The target is bacterial translation initiation factor IF-3.

Target sequence: MQPEPDRNEPRVNRRIRVPRVLVIDEQGNKLGEFLTEDAVRLAEDRGLDLIEVAPNGRPPVCRIQDYGKLKYERKKRAAQAKKNQVQVQIKEVKLRPKTDEHDIGVKVRHARRFLEEGNKVKVTIRFRGRELAHRDIGSQQCLRVARECEDLAAIETHPRMDGRQMFMIIAPNARTRARAAERAIAEDPEAEVELADRDDGDLGEE

Starting minibinder sequence: MSEEDRATLAKLEVLYEESKKSAEGRNVLIDAYDDTVYLVRNDGGKRSEADREELIRQAENMVIAFALD

Computed backbone of the complex, before any changes:
């Protein structure tokens, strides 16, 4: 029994109603433009599905893949990402363009502590009124924080505007994450989560 | 658009550029796009509909550009 797809799911196979599509095969090769029925048959001949991945393309873009496997793996990756997000947080450090040197130093110390705990740091510069004309000052502040934390972290998201705010995200490097994981285990054994070296299996040693 | 969303688009932009450089990057881009759409559509209402649609639209444009190249 095949109900109609959820609004949040792509059209697959004969539910794709447009007459022509651009096709990407299961290996990522661009096969070009096909009549939709020919593209569906091509996928069927390979034992796979034709999946409309970009419906707003002209023509729409479709992918040849096993849709059941894709859905399963997508859910699995999403669940793992959600689990990792709960264990690794993004802590915010807020500045203004006119934050003085002493206050910047305080914010850098906070950022460094958050990074040492294994968390990402979002540096947010809030602009008020006329300060919007001085975005370069905000960028300089972001890069200064990144430089003062470069032993612990690397820039994940470079400074950019989001409305009346500028933000940058720095993420702890592998060495910092490893030290944070060791520290968390020592302080709280129930917090032994997401250590890279410990994900190798549910089966014991040989 | 939130900072997390902009970071997501920045990661996709890197993957889009890598897809131009190697065969291995082709499926990585499309898989990352697929994951992004799934996560955004299942975010439990965190985003406004306008933000959700704009994020998906920008991510989709990268896949469309890839397919046309």
């Amino acid at each position: 029994m095949q109900p109609e797809p959820d609004r949040n799911e792509p059209r697959v196979n004969r539910r794709i109603r447009v007459p022509r599509v651009l096709v990407i095969d299961e290996q990522g090769n661009k096969l070009g433009e096909f009549l939709t029925e020919d593209a569906v048959r091509l996928a069927e001949d390979r034992g796979l599905d034709l999946i409309e991945v970009a419906p707003n393309g002209r023509p729409p873009v479709c992918r040849i893949q096993d849709y059941g496997k894709l859905k399963y793996e997508r859910k699995k990756r999403a669940a793992q990402a959600k689990k990792n997000q709960v264990q690794v947080q993004i802590k915010e450090v807020k500045l203004r363009p006119k934050t003085d040197e002493h206050d910047i130093g305080v914010k850098v110390r906070h950022a460094r502590r958050f990074l040492e705990e294994g968390n990402k740091v979002k540096v947010t510069i809030r602009f008020r009124g006329r300060e919007l004309a001085h975005r370069d000052i905000g960028s300089q502040q972001c890069l200064r924080v990144a430089r003062e934390c470069e032993d612990l972290a690397a820039i994940e998201t470079h400074p950019r505007m989001d409305g009346r705010q500028m933000f940058m995200i720095i993420a702890p490097n592998a060495r910092t994450r490893a030290r944070a994981a060791e520290r968390a285990i020592a302080e709280d054994p129930e917090a032994e989560v997401e250590l890279a070296d410990r994900d190798d299996g549910d089966l014991g040693e040989e | 658009m939130s900072e997390e969303d902009r970071a997501t688009l920045a990661k996709l932009e890197v993957l889009y550029e890598e897809s131009k450089k190697s065969a291995e990057g082709r499926n990585v881009l499309i898989d990352a796009y697929d994951d992004t759409v799934y996560l955004v559509r299942n975010d439990g209402g965190k985003r406004s509909e306008a933000d959700r649609e704009e994020l998906i639209r920008q991510a989709e444009n990268m896949v469309i550009a890839f397919a046309l190249d």

However plausible they look, the structures and binding effects described here are all computed, and none has been measured.

The first round makes two swaps in the binder's second helix, I30L and D35M. Ile30 rests against the target's Ile24 and Arg63, while Asp35 lies along the target's Arg77 and forms a salt bridge with it. After these swaps, the predicted affinity is higher, and this variant becomes the template, the design on which further swaps are made. The binder settles into a shifted pose, with Leu30 keeping the same partners and Met35 giving up the salt bridge to lie against both Arg74 and Arg77 of the target. Methionine may suit the aliphatic stems of those arginines, but the gain cannot be assigned to either swap alone.

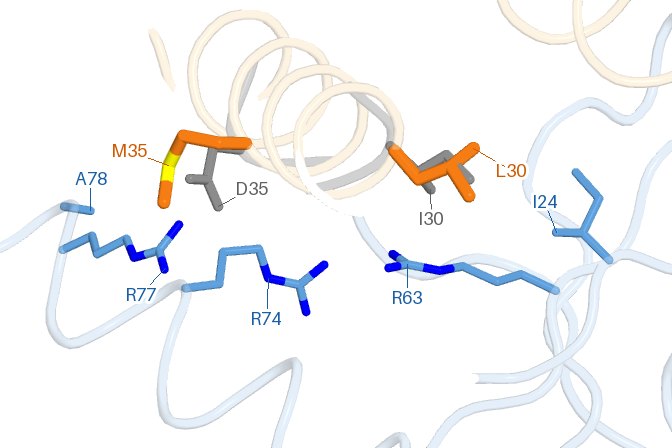
I30L and D35M beside target Ile24, Arg63, Arg74 and Arg77, with old side chains in gray, new ones in orange and target residues in blue. Dashes in these pictures mark polar contacts in a single prediction; a bond that most other predictions lack is treated as absent in the text.

Round two tries L30W, where the leucine sits against the target's Ile24 and Arg63. If this swap goes ahead, the template is expected to remain the better binder. Trp30 also reaches target Val53, but the pose moves: binder Asn27 loses its hydrogen bonds to the target's Glu26 backbone and Arg63, and binder Asp31 loses its salt bridge to that arginine. The indole probably needs more room than the surrounding polar network can spare.

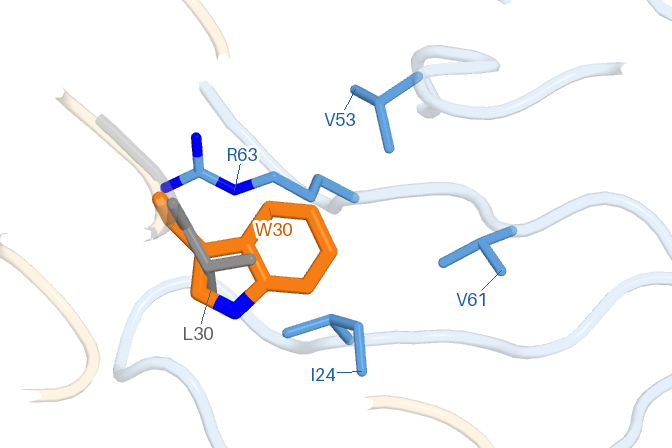
L30W among target Ile24, Val53, Val61 and Arg63, with the old binder laid onto the new pose.

Next is A67D, in the binder's third helix, where the alanine's methyl group touches target Val61. With A67D, predicted binding comes out far weaker than for the template. The variant has no reliable placement on the target, so there are no new contacts to read. The likely trouble is the cost of stripping water from a carboxylate to press it against a hydrophobic strand surface.

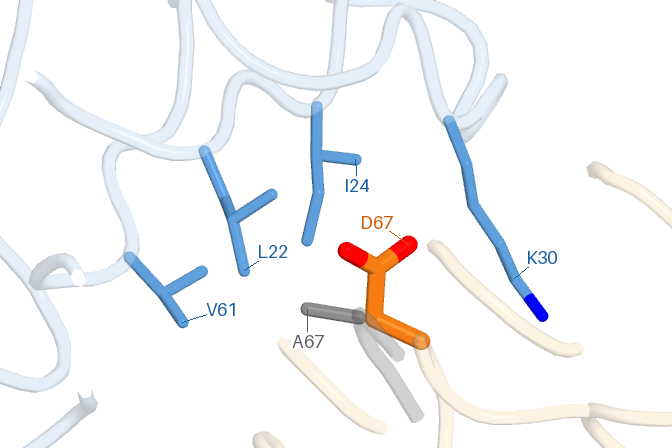
A67D laid onto the earlier pose, near target Leu22, Ile24, Lys30 and Val61.

Round four pairs R26W with E60I. Binder Arg26 lies against target Gly28 and hydrogen-bonds to its backbone and to Asn29; binder Glu60 contacts target Ala54 and Asn56, hydrogen-bonding to both the backbone and side chain of the latter. After the two swaps, the computed affinity is much lower. No convincing complex emerges. Both swaps put hydrophobic side chains where polar ones engage target loops, which could explain the loss, although their separate shares are unknown.

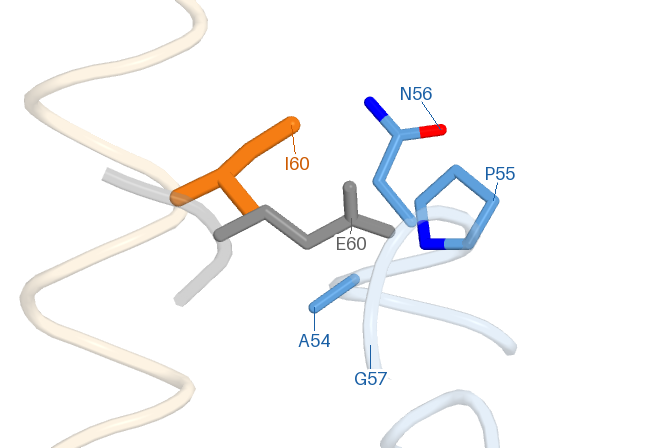
E60I beside target Ala54, Pro55, Asn56 and Gly57.

In round five, A67I enlarges the binder alanine that touches target Val61. If it goes ahead, the model leaves the template as the stronger binder. Ile67 keeps Val61 and adds the target's Leu22 and Ile24, but the binder shifts as it does so. Since both isoleucine and aspartate fall short of alanine, small size seems to matter here, perhaps because it lets the helix lie close to the target's strands.

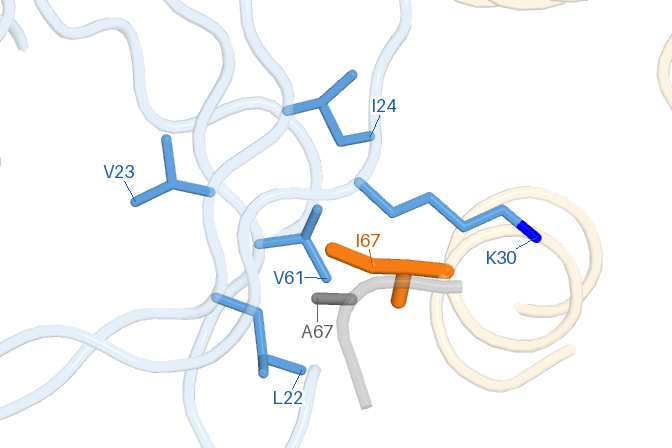
A67I among target Leu22, Val23, Ile24, Lys30 and Val61.

Round six reverses a charge with E60K, at the glutamate that contacts target Ala54 and hydrogen-bonds to Asn56. With this swap, modelled binding comes out weaker than for the template. Lys60 touches the target's Ala54 and Pro55 but makes no hydrogen bond to Asn56. Elsewhere, binder Tyr33 lets go of target Val53 and binder Asn27 of target Arg63, and fresh contacts by the binder's Asn27, Leu39 and Ile64 apparently do not compensate. This loop probably prefers a hydrogen-bond acceptor, which a lysine side chain cannot supply.

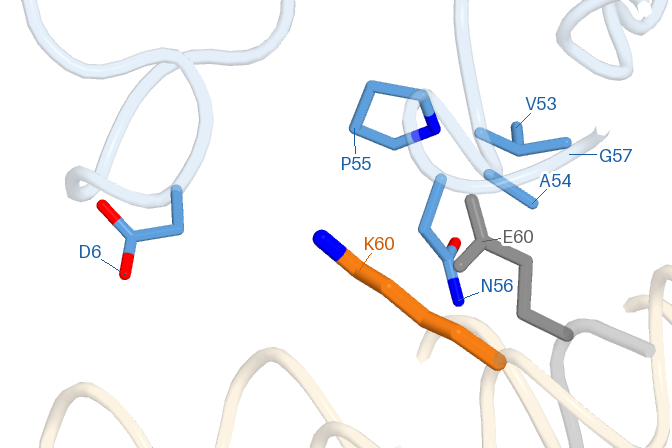
E60K near target Val53, Ala54, Pro55, Asn56 and Gly57.

Y38R and L68A come together in round seven. Binder Tyr38 leans on Arg74 and Ala78 in a target helix, and binder Leu68 covers target Leu22. After both swaps, the affinity is predicted to be lower. Arg38 still touches Arg74, but now brings a positive charge up against another; Ala68 has no consistent partner, and binder Met35 loses its contact with Arg74. Charge repulsion and lost hydrophobic surface are both reasonable causes, and this round cannot separate them.

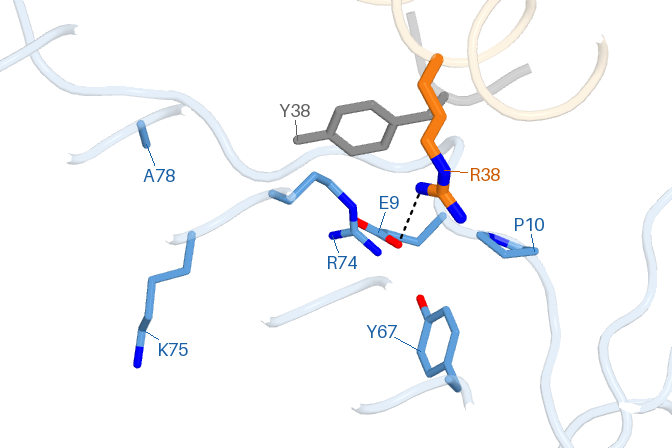
Y38R with target Arg74, Lys75 and Ala78, along with Glu9, Pro10 and Tyr67.

Round eight combines D34H and I64T. In the template, Asp34 touches target Leu70 and forms a salt bridge with Arg74, while Ile64 sits over target Gly57. If the pair goes ahead, the template is predicted to be the better binder by a wide margin. The pose shifts, His34 keeps Leu70 without the salt bridge, and Thr64 only grazes the target's Ala54, Gly57 and Val61. The missing charge pair, the looser fit of the smaller threonine, or both may be responsible.

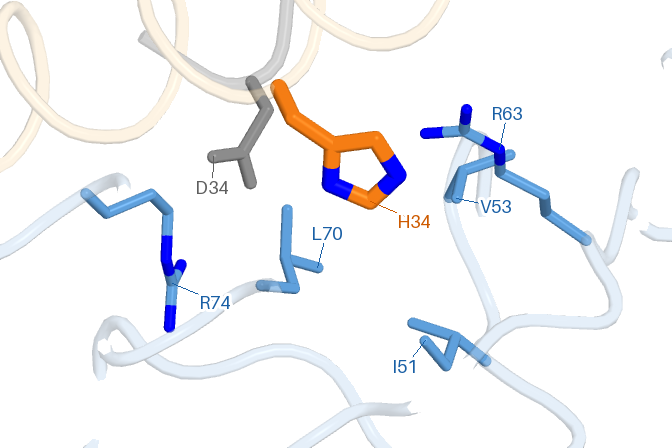
D34H among target Ile51, Val53, Arg63, Leu70 and Arg74.

Round nine tests L39D, at a leucine in the binder's second helix that just brushes target Ala78. With L39D, computed binding comes out about equal to that of the template, which stays as it is. Asp39 finds no lasting partner, suggesting that this position lies at the rim of the interface, where a charge can stay in water.

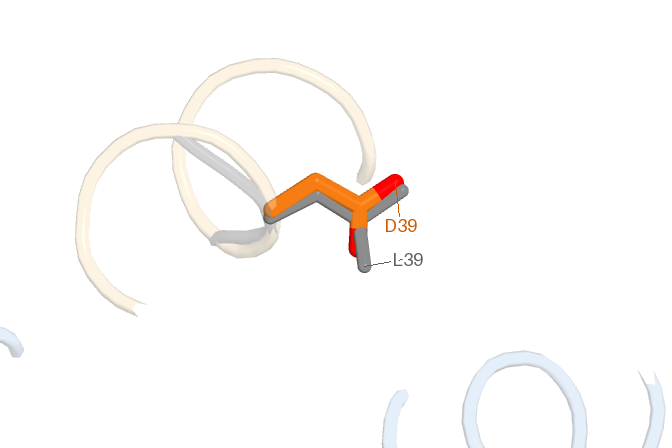
L39D with the old binder laid onto the new pose and no target residue close enough to draw.

Round ten brings L30D, replacing the leucine that rests on target Ile24 and Arg63. After this swap, the expected affinity is far lower. The model cannot settle on a bound arrangement. One might imagine aspartate pairing with the arginine, but the position more likely needs to cover Ile24 and the arginine's nonpolar stem. Taken with the tryptophan result, this points to a medium-sized aliphatic side chain.

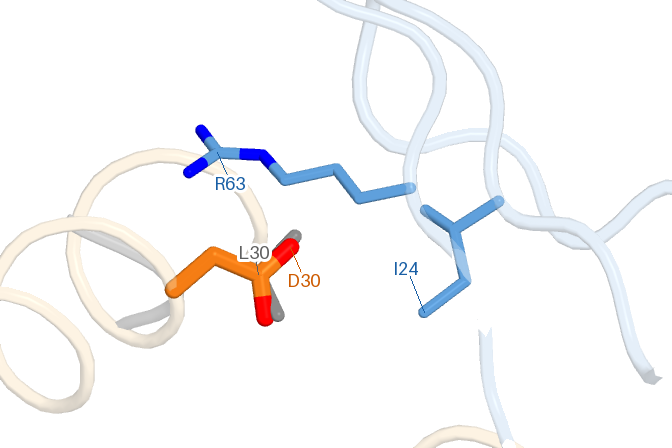
L30D laid onto the earlier pose, beside target Ile24 and Arg63.

In round eleven, D34Q replaces the aspartate that touches target Leu70 and pairs with Arg74. If it goes ahead, the template is predicted to be outperformed, so this variant takes its place. Gln34 lies against target Val53 and hydrogen-bonds to Arg63 and Gln65. Binder Asn27 also gains a hydrogen bond to the target's Gly28 backbone, and binder Leu39 closes onto target Ala78. The longer, neutral side chain can both donate and accept hydrogen bonds, and its reach to the strands seems to be worth more than the salt bridge.

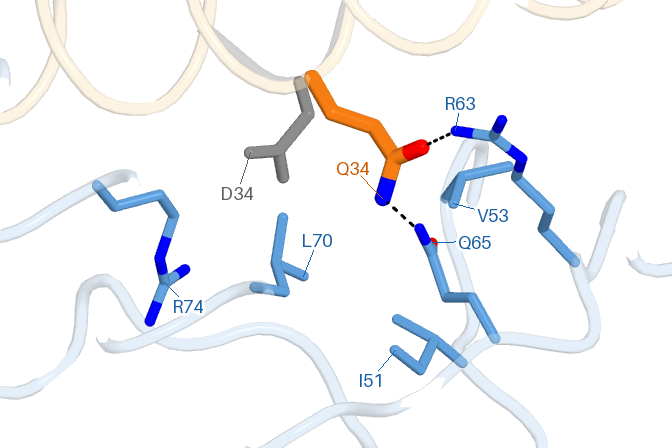
D34Q among target Val53, Arg63, Gln65, Leu70 and Arg74.

Round twelve makes L39N, with the leucine now lying against target Arg77 and Ala78. With this swap, predicted binding comes out about level with the template, and leucine is retained. Asn39 makes no persistent contact. As with aspartate, giving up the leucine has little effect, so its contacts probably contribute little.

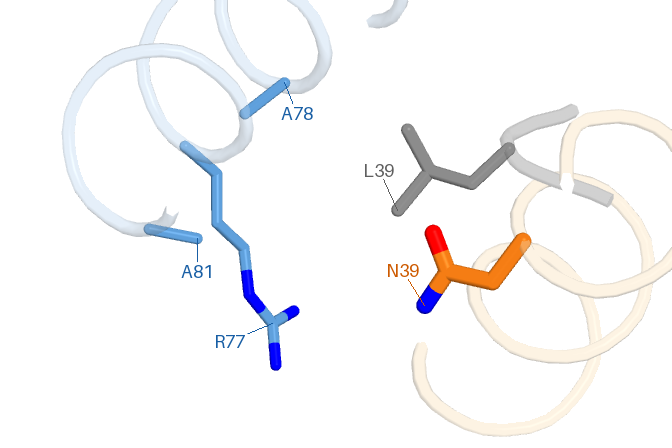
L39N near target Arg77, Ala78 and Ala81.

Round thirteen moves to a binder loop with G44Q, where the glycine has no regular contact with the target. After G44Q, the modelled affinity is about the same, and the template is unchanged. Gln44 does not engage the target either, presumably remaining in solvent.

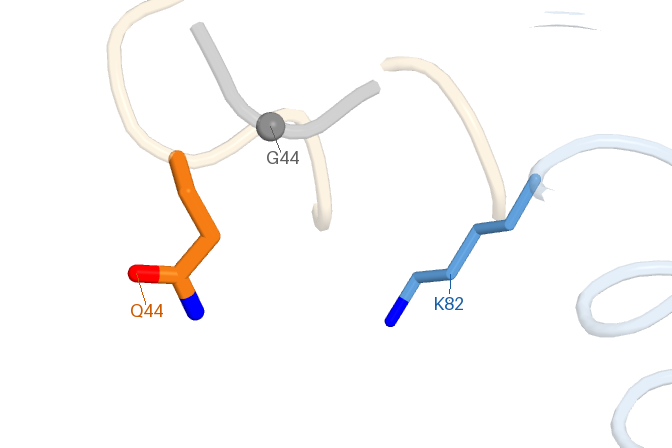
G44Q with target Lys82.

Round fourteen joins N27R to Q34V. Binder Asn27 hydrogen-bonds to the target's Gly28 backbone and Arg63, while Gln34 touches target Val53 and bonds to Arg63 and Gln65. If both go ahead, the template is expected to bind better than the variant. Arg27 merely skims the target's Glu26, Gln27 and Arg63, and Val34 contacts target Leu70. Both positions lose their hydrogen bonds, so either could account for the drop.

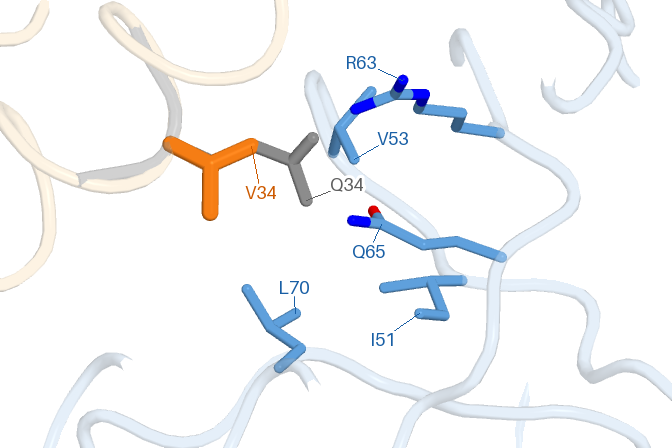
Q34V, made alongside N27R, among target Ile51, Val53, Arg63, Gln65 and Leu70.

Round fifteen takes Q34V alone, at the same glutamine that meets target Val53, Arg63 and Gln65. With this single swap, computed binding comes out weaker than for the template. Val34 fits against the target's Val53 and Leu70, but its side chain cannot hydrogen-bond. The swap is therefore costly even without N27R, which supports the idea that glutamine's polar contacts matter. The effect of N27R by itself remains unknown.

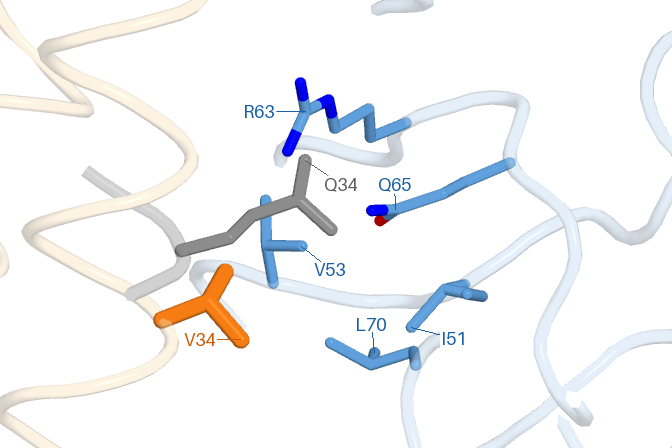
Q34V alone among target Ile51, Val53, Arg63, Gln65 and Leu70.

Round sixteen tries F66L in the binder's third helix. Phe66 lies against target Ile24 and Lys30, and its backbone hydrogen-bonds to that lysine. After F66L, the predicted affinity is higher, and the swap joins the template. Leu66 keeps only the backbone hydrogen bond. Binder Ala23 now meets target Gly28 and binder Ala67 reaches target Leu22, while binder Arg26 trades its packing against Gly28 and its bond to Asn29 for contact with target Lys30. Removing the ring may let the neighbours settle more comfortably, though these mixed changes do not clearly explain the gain.

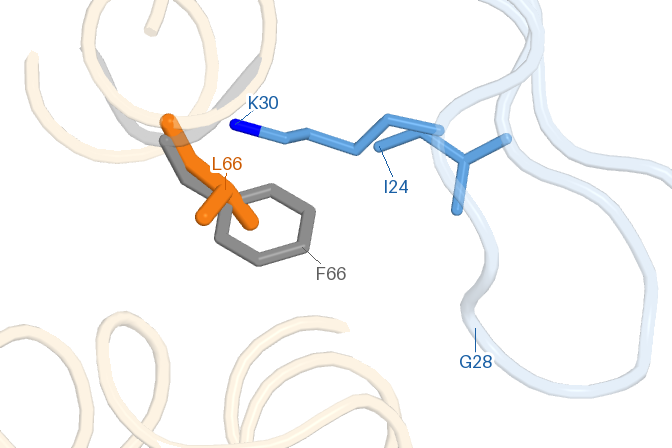
F66L beside target Ile24, Gly28 and Lys30.

The best design overall carries I30L, D34Q, D35M and F66L, and is predicted to bind far better than the starting one.

Final sequence: MSEEDRATLAKLEVLYEESKKSAEGRNVLLDAYQMTVYLVRNDGGKRSEADREELIRQAENMVIALALD

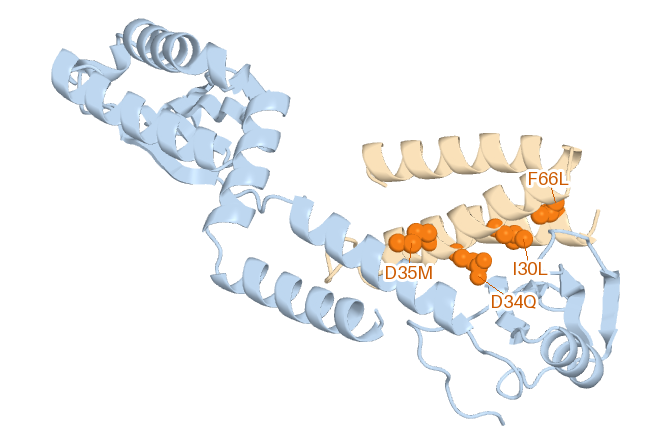
The whole final complex, with the target in pale blue, the binder in pale orange and the side chains changed by I30L, D34Q, D35M and F66L as orange spheres.

Against this target, the predictions favor a binder whose second and third helices lay modestly sized hydrophobic side chains over the strands: leucine at binder position 30 against target Ile24 and Arg63, alanine at 67 against Leu22 and Val61, and leucine over phenylalanine nearby at 66. Around these they favor well-placed polar groups, especially glutamine at binder position 34 for target Arg63 and Gln65, and glutamate at 60 for target Asn56. The binder's polar Arg26 and Asn27 and its largely nonpolar Met35, Tyr38, Ile64 and Leu68 also belong to the favored interface, though they are tested only in paired swaps. Binder positions 39 and 44 tolerate the polar replacements tried. The predictions disfavor aspartate or extra bulk at 30 and 67, lysine at 60, valine in place of glutamine at 34, and possibly a positive charge facing target Arg74.